# Fitting an antibody to a mycobacterial NTF2-family protein

A phenylalanine, flanked by a leucine and two acidic residues, marks the binding site near the C-terminus of our target, a nuclear transport factor 2 family protein from Mycobacterium. The binder is an antibody Fv. No measurements underlie these structures or outcomes; all are computed predictions.

Target: MPQTAADPPKSDEDQIREVLSGVVEAYNNADFNKYVSYFCPSERSGLGDVSQLRQNRSDTGRLSFDDISIDVTGDTAKVTATATVENEDEPDTQTVDFVKEDGRWMMLLFEDKCSA

Starting binder: VH: EVQLVESGGGLVQPGGSLRLSCAASGFAIYIFTMNWVRQAPGKGLEWVGEIKGRKEGGTTHYAESVKGRFTISRDDSKNSLYLQMNSLKTEDTAVYYCARQPPSRNLLALLYDKDSPWGQGTTVTVSS VL: DIVMTQTPLSLSVTPGQPASISCKSSQSLLYSGGYSALNWVLQKPGQSPQRLIYEASRRDSGVPDRFSGSGSGTDFTLKISRVEAEDVGVYYCMQDYTHPTFGQGTKLEIK

Here is the predicted structure of the unmutated complex.
Amino acid sequence: MPQTAADPPKSDEDQIREVLSGVVEAYNNADFNKYVSYFCPSERSGLGDVSQLRQNRSDTGRLSFDDISIDVTGDTAKVTATATVENEDEPDTQTVDFVKEDGRWMMLLFEDKCSA
Amino acid sequence: EVQLVESGGGLVQPGGSLRLSCAASGFAIYIFTMNWVRQAPGKGLEWVGEIKGRKEGGTTHYAESVKGRFTISRDDSKNSLYLQMNSLKTEDTAVYYCARQPPSRNLLALLYDKDSPWGQGTTVTVSS
Amino acid sequence: DIVMTQTPLSLSVTPGQPASISCKSSQSLLYSGGYSALNWVLQKPGQSPQRLIYEASRRDSGVPDRFSGSGSGTDFTLKISRVEAEDVGVYYCMQDYTHPTFGQGTKLEIK
């Protein structure tokens, strides 16, 4: 059984792994509000809408991440992961930036800054 | 909302030069591969060239018919795409469109918007 | 360059009837994941081009379900199950396996 509510704070690496797991879960369930919450606000305009997420999920099948490597530097991190979707044969290994703002780690895909 | 608006078209003599602009709003232009596509009067669509997104190296590529004469560039601070056209020929007469290509097909790009909008076009006429 | 060949180049259809447009590429457009880099683009009279179908069979948002794309590799088909007056225009197949190249276009008219 876990200890009391006074458990030690999670490491940055653990928090980032939770974001990755959360993104995967939200993608697989086509839960758009939860999905966008894992990305820097600046990325919002590039993420489309719930209809696009449903279409992507249907087209690809389930998403998973493996072989996760995390390199934290202060409030930024470089995360390398191998992504696989059910309906495509070739896994894809990419390095993605994460930024910590107001105590939250968020994905920064294509934008320069996390705040909009 | 995502918009692309071309400008800079006009009448120019053979051998002349013209610079087209494509102003993007609603997204950061450096994220996507951006294309120029043209349509001569009464003809079909012809790809002119591309500039890749920043994370794909920002490289440019051109159709053989324009290589050496046309240059694509991008100004991130103005969120704008440009087509510099030199040594213009009558064959270059067309409506020129800018178009956004979805991010390169990789698994991180699938997390992003796959829309492929086109601008309204700007007309270039090359005539003596 | 990948050459895209469309047939027919002109199509006159009675409203409510089906239409079919064929597109062949000079080389395979198939990714290893099983998707083909084939798109269908419509240019309505006086308008700029607009994508209808991507990855051979995926409809863009807002495209009516009477439009369907099929095929893989080198042979592709766009079908309109019941043509309506708003469907007039020129249809292009376009590959983006490499830099984009277009078919010659198929002009759809109502008869």

H: and L: mark the binder's heavy and light chains, each numbered sequentially. Target residues, including that phenylalanine, F110, have no prefix. The starting binder, which engages mainly through CDR-H3, is our first lead.

## Design 1: H:Y112F

The binder with H:Y112F is predicted to be comparable to the current lead. This CDR-H3 tyrosine hydrogen-bonds to E43. Phenylalanine loses that bond but stays against L109 and F110, and its backbone bonds to N56, so the hydroxyl seems dispensable. The lead keeps tyrosine.

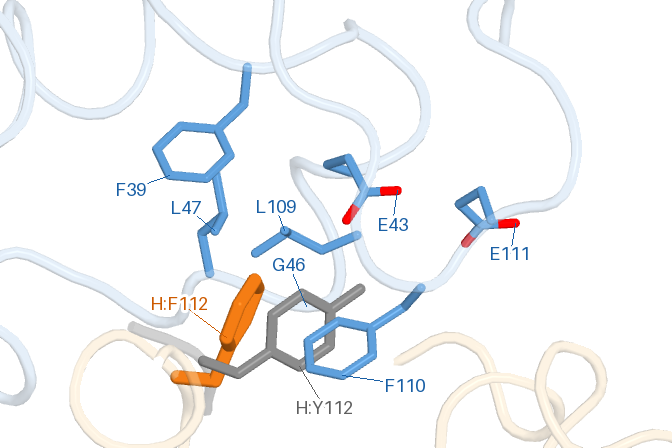
H:Y112F (old side chain gray, new orange) with target E43, L109 and F110 (blue). Dashes in these pictures mark polar contacts in a single prediction; only those that persist from model to model count as bonds in the text.

## Design 2: L:S32N

With L:S32N, the binder is expected to bind about as tightly. The CDR-L1 serine has no stable target contact, and asparagine only grazes D92. Serine stays.

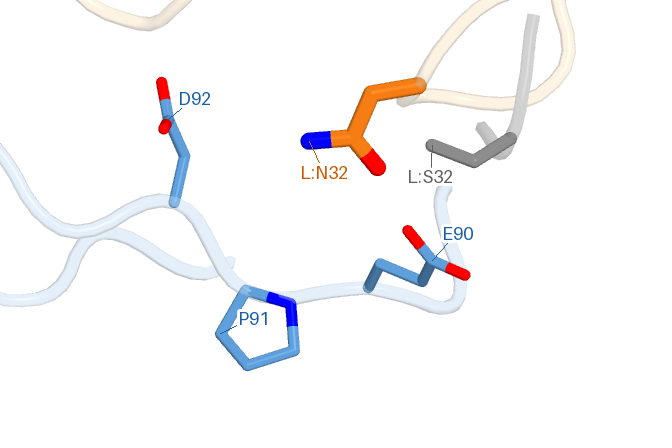
L:S32N near E90, P91 and D92, with the old binder overlaid on the new pose.

## Design 3: H:K55E

Next comes H:K55E, whose predicted binding is weaker than the current lead's. The CDR-H2 lysine brushes D97 and L109, while the variant cannot be placed reliably. Repulsion from D97 may contribute, and lysine stays.

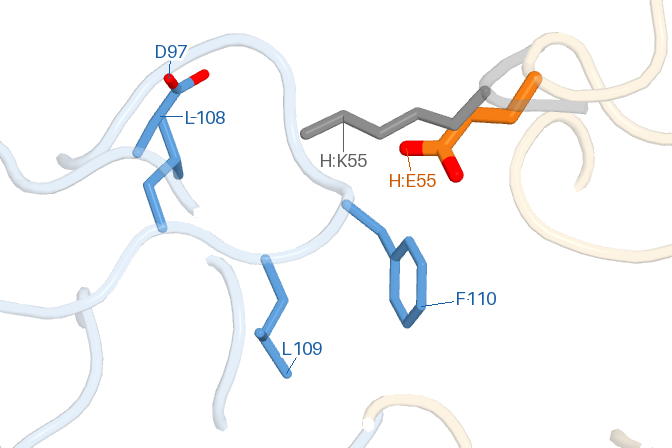
H:K55E near D97, L109 and F110.

## Design 4: H:L111I and H:Y112P

The binder with H:L111I and H:Y112P is modelled as a comparable hit. H:L111 lies against Y27, Y35 and F39; in a shifted pose, isoleucine meets F110 instead. Proline trades the tyrosine's contacts for Q52. The contacts do not explain why so much change is tolerated, and neither substitution is kept.

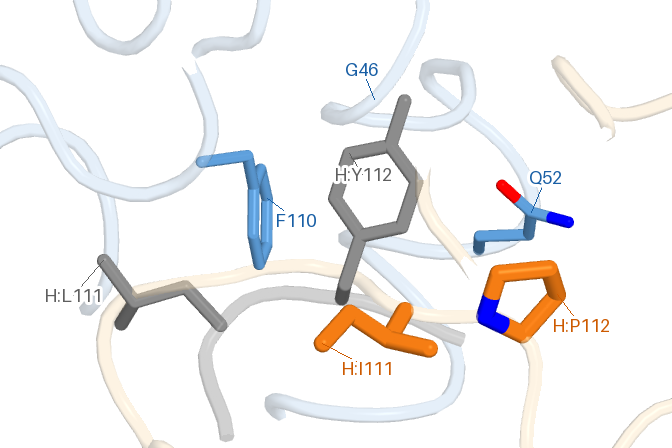
H:L111I and H:Y112P near G46, Q52 and F110, with the old binder overlaid.

## Design 5: H:R54A

With H:R54A, the binder is expected to bind less tightly. The CDR-H2 arginine forms a salt bridge with D112, and the alanine variant has no dependable pose. Positive charge probably suits this acidic loop, and arginine stays.

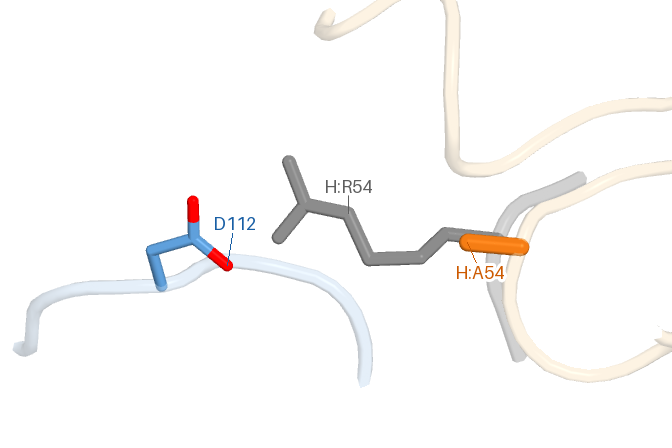
H:R54A near D112, overlaid on the earlier pose.

## Design 6: H:G26N

For the H:G26N variant, computed binding is on par with the current lead's. The CDR-H1 glycine skims S45 and asparagine finds no lasting partner, suggesting a peripheral position. The lead is unchanged.

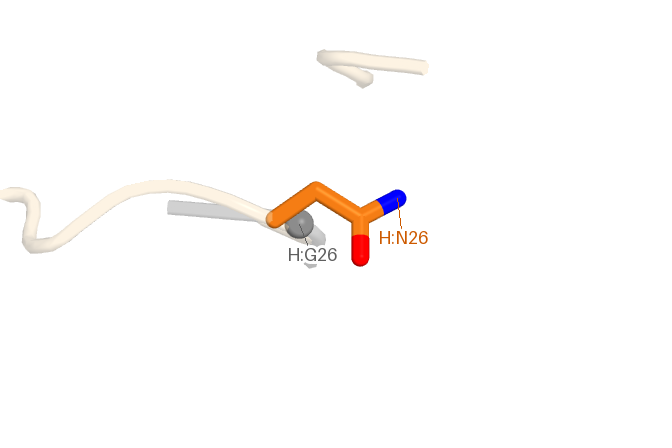
H:G26N, with the old binder overlaid and no target residue close enough to draw.

## Design 7: H:K55T

The binder with H:K55T is a weaker predicted hit. Like glutamate, threonine leaves the pose uncertain, and it is dropped. Since threonine is neutral, repulsion cannot explain both results; losing lysine's reach or positive charge near D97 and L109 could.

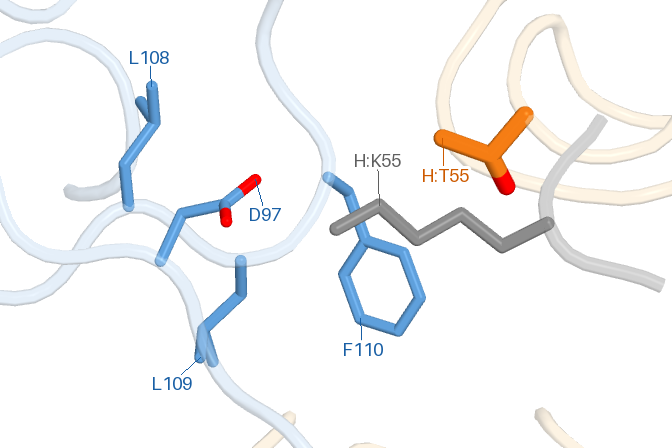
H:K55T near D97, L109 and F110.

## Design 8: H:L108F

With H:L108F, the binder is expected to bind more tightly. The CDR-H3 leucine rests on strand residues Q94 and V96, whereas phenylalanine spans V96 and L109. The larger ring plausibly fills this hydrophobic space better. H:K55 also gains a hydrogen bond to the backbone of target L108, although H:R54 loses its D112 bridge. This becomes the current lead.

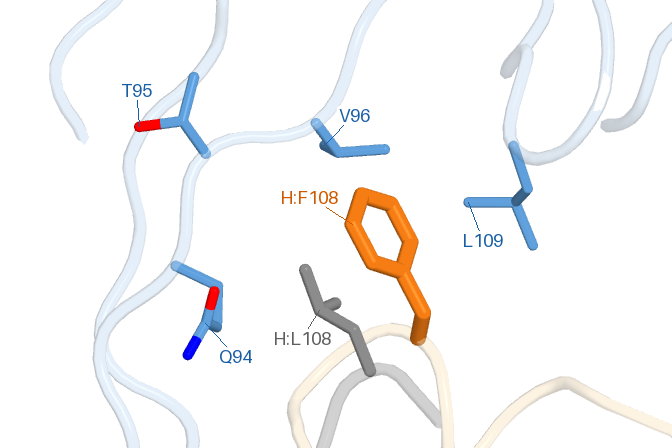
H:L108F near Q94, V96 and L109.

## Design 9: H:F108V

The variant assessed here is H:F108V, and its predicted binding is weaker. Valine removes the ring that touches V96 and L109, and no trustworthy pose emerges. Phenylalanine now outperforms both smaller hydrophobic residues, suggesting that size or aromatic shape matters. It stays.

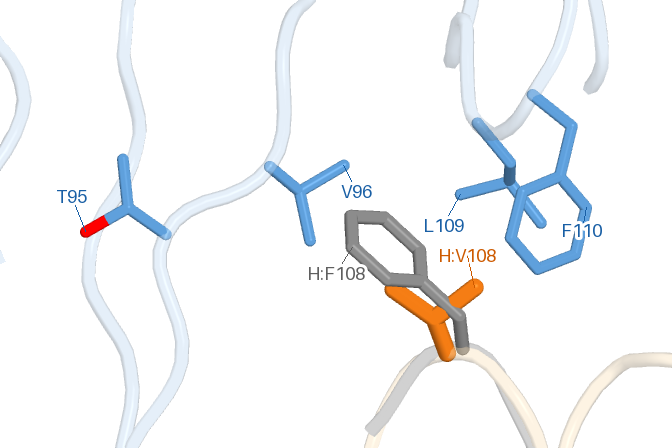
H:F108V near V96, L109 and F110.

## Design 10: L:G34R

The binder with L:G34R is predicted to be a stronger hit. The CDR-L1 glycine hardly reaches E90, but arginine lies along E88 and E90 and hydrogen-bonds to the N87 backbone. A long, positive side chain likely complements this acidic loop. L:G34R joins H:L108F in the current lead.

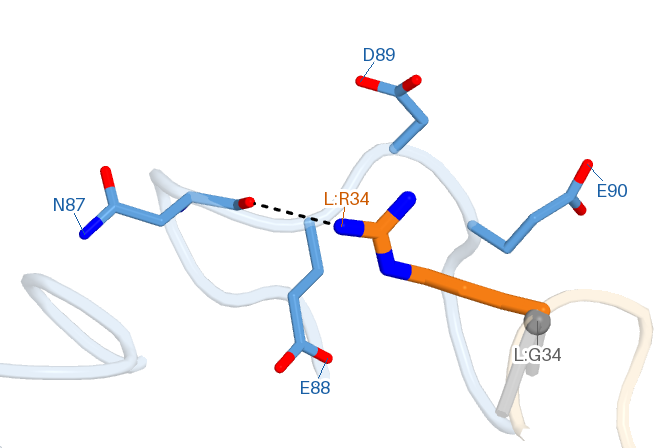
L:G34R near N87, E88 and E90.

## Design 11: H:D113L

With H:D113L, the binder is expected to bind far less tightly. Both residues at this CDR-H3 position touch G48 and share a backbone hydrogen bond with G46, but leucine replaces aspartate's hydrogen bond to Q52 with simple contact. That loss, along with disturbed CDR-H1 contacts at S45, G46 and E111, may explain the drop. Aspartate stays.

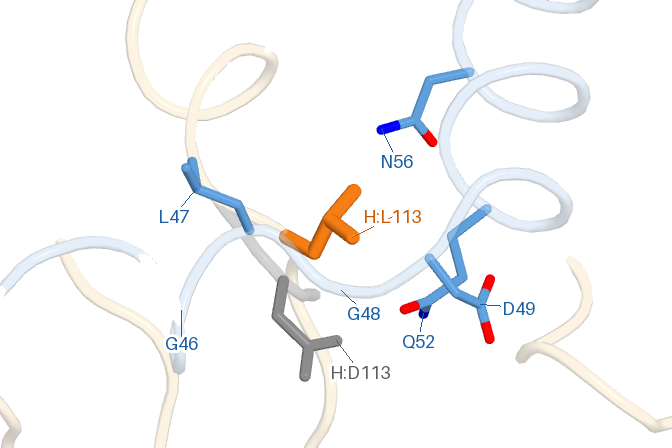
H:D113L near G46, G48 and Q52.

## Design 12: H:L107R

For H:L107R, modelled binding is weaker than the current lead's. The CDR-H3 leucine sits against A83, V85 and D92. Arginine keeps these contacts, adding a salt bridge to E88 and hydrogen bonds to the A83 and E90 backbones. However, the pose shifts and CDR-H1 loses contacts with S45 and G46. In this background the costs apparently outweigh the gains, so the lead stands.

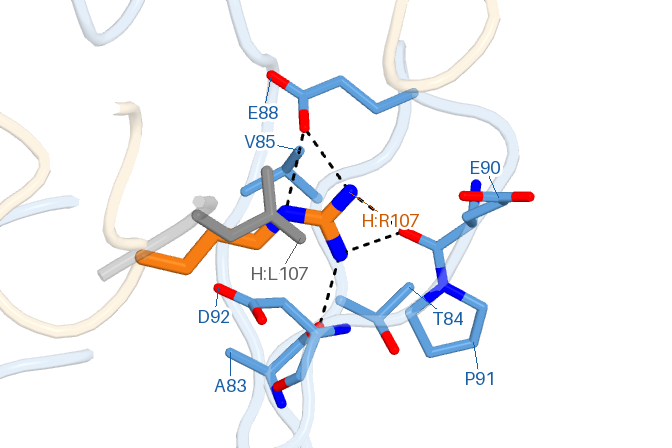
H:L107R near A83, V85, E88 and D92.

## Design 13: H:L110V and H:K114L

The binder with H:L110V and H:K114L, both in CDR-H3, is computed to be a comparable hit. Valine preserves leucine's contacts with Y27, T60 and N56. H:L114 loses the lysine's backbone bond to Q52 and only brushes Q52 and N56. The pair seems tolerated but is not carried forward.

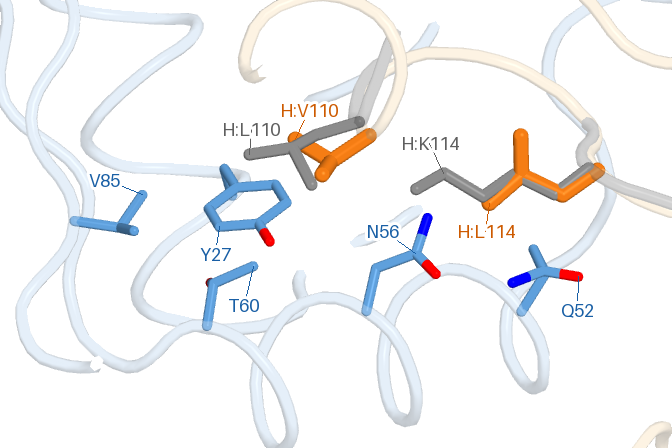
H:L110V and H:K114L near Y27, Q52, N56 and T60.

## Design 14: H:I31P

With H:I31P, the binder is expected to bind less tightly. Both residues touch F110, but neighboring H:F32 loses G46, and H:R54 switches from E111 to D112. Proline restricts the backbone and may distort CDR-H1. Isoleucine stays.

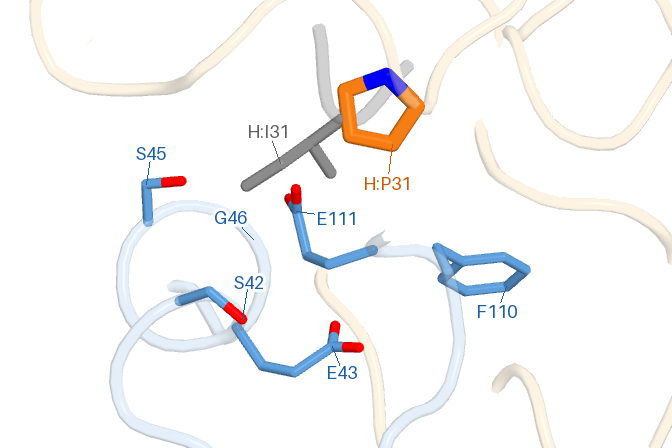
H:I31P near G46, F110 and E111.

## Design 15: H:L107R and H:Y112Q

This variant combines H:L107R with H:Y112Q, and its predicted binding is far stronger. Arginine again keeps leucine's neighbors while bonding to E88 and the A83 and E90 backbones. Glutamine gives up tyrosine's hold on L109 and F110 for a backbone-to-backbone bond with G46. The pose shifts, and H:R105 gains a hydrogen bond to N56 and a salt bridge to D59.

Compare design 12, which differs only in retaining tyrosine. Glutamine may let CDR-H3 settle where the arginine pays off, but H:Y112Q is never tested alone. Both substitutions enter the current lead.

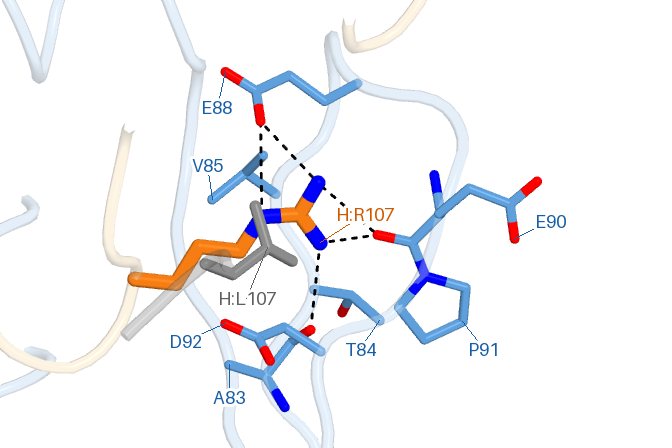
H:L107R near A83, E88, E90 and D92.

## Design 16: H:R54Y

The binder with H:R54Y is a far weaker predicted hit. Tyrosine touches D112 but cannot replace arginine's salt bridge. The pose moves, and H:R105 loses its bonds to N56 and D59. As with alanine, losing the charge is a likely cause. Arginine stays.

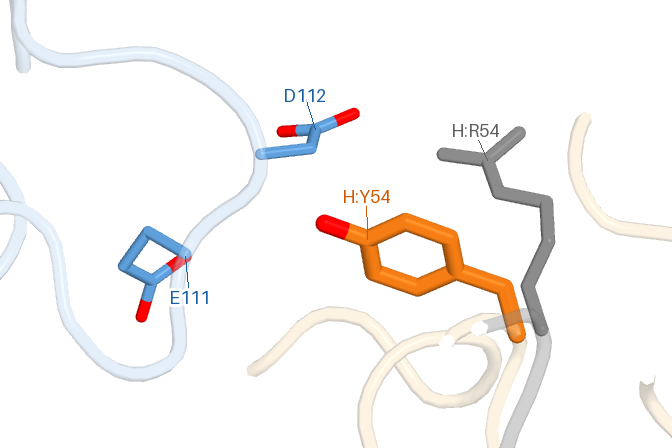
H:R54Y near E111 and D112, with the old binder overlaid.

## What this target wants

The best binder is design 15, carrying H:L107R, H:L108F, H:Y112Q and L:G34R. It is predicted to bind far better than the start, with a confidently modelled interface.

Final binder: VH: EVQLVESGGGLVQPGGSLRLSCAASGFAIYIFTMNWVRQAPGKGLEWVGEIKGRKEGGTTHYAESVKGRFTISRDDSKNSLYLQMNSLKTEDTAVYYCARQPPSRNRFALLQDKDSPWGQGTTVTVSS VL: DIVMTQTPLSLSVTPGQPASISCKSSQSLLYSGRYSALNWVLQKPGQSPQRLIYEASRRDSGVPDRFSGSGSGTDFTLKISRVEAEDVGVYYCMQDYTHPTFGQGTKLEIK

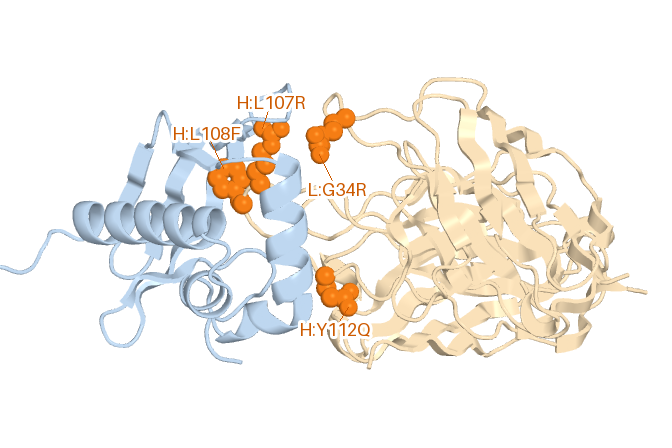
The final complex, with the target pale blue, the binder pale orange and substituted side chains as orange spheres.

The predictions favor a hydrophobic center in CDR-H3. The ring of H:F108 nestles among F65, A81, A83 and V96, while H:A109, H:L110 and H:L111 meet F39, Y35 and F110, respectively.

Around that center, they favor long, positive side chains: H:R54 at D112, H:K55 at the L109 backbone, and H:R105 and L:R34 at D59 in the final pose. H:R107 reaches E88, but is favored only alongside H:Q112 among the designs tried.

They argue against removing the positive charges of H:R54 or H:K55, shrinking H:F108, replacing polar H:D113 with leucine, or putting proline in place of H:I31. Extra contacts at one residue can accompany weaker predicted binding, so judge each substitution across the whole interface.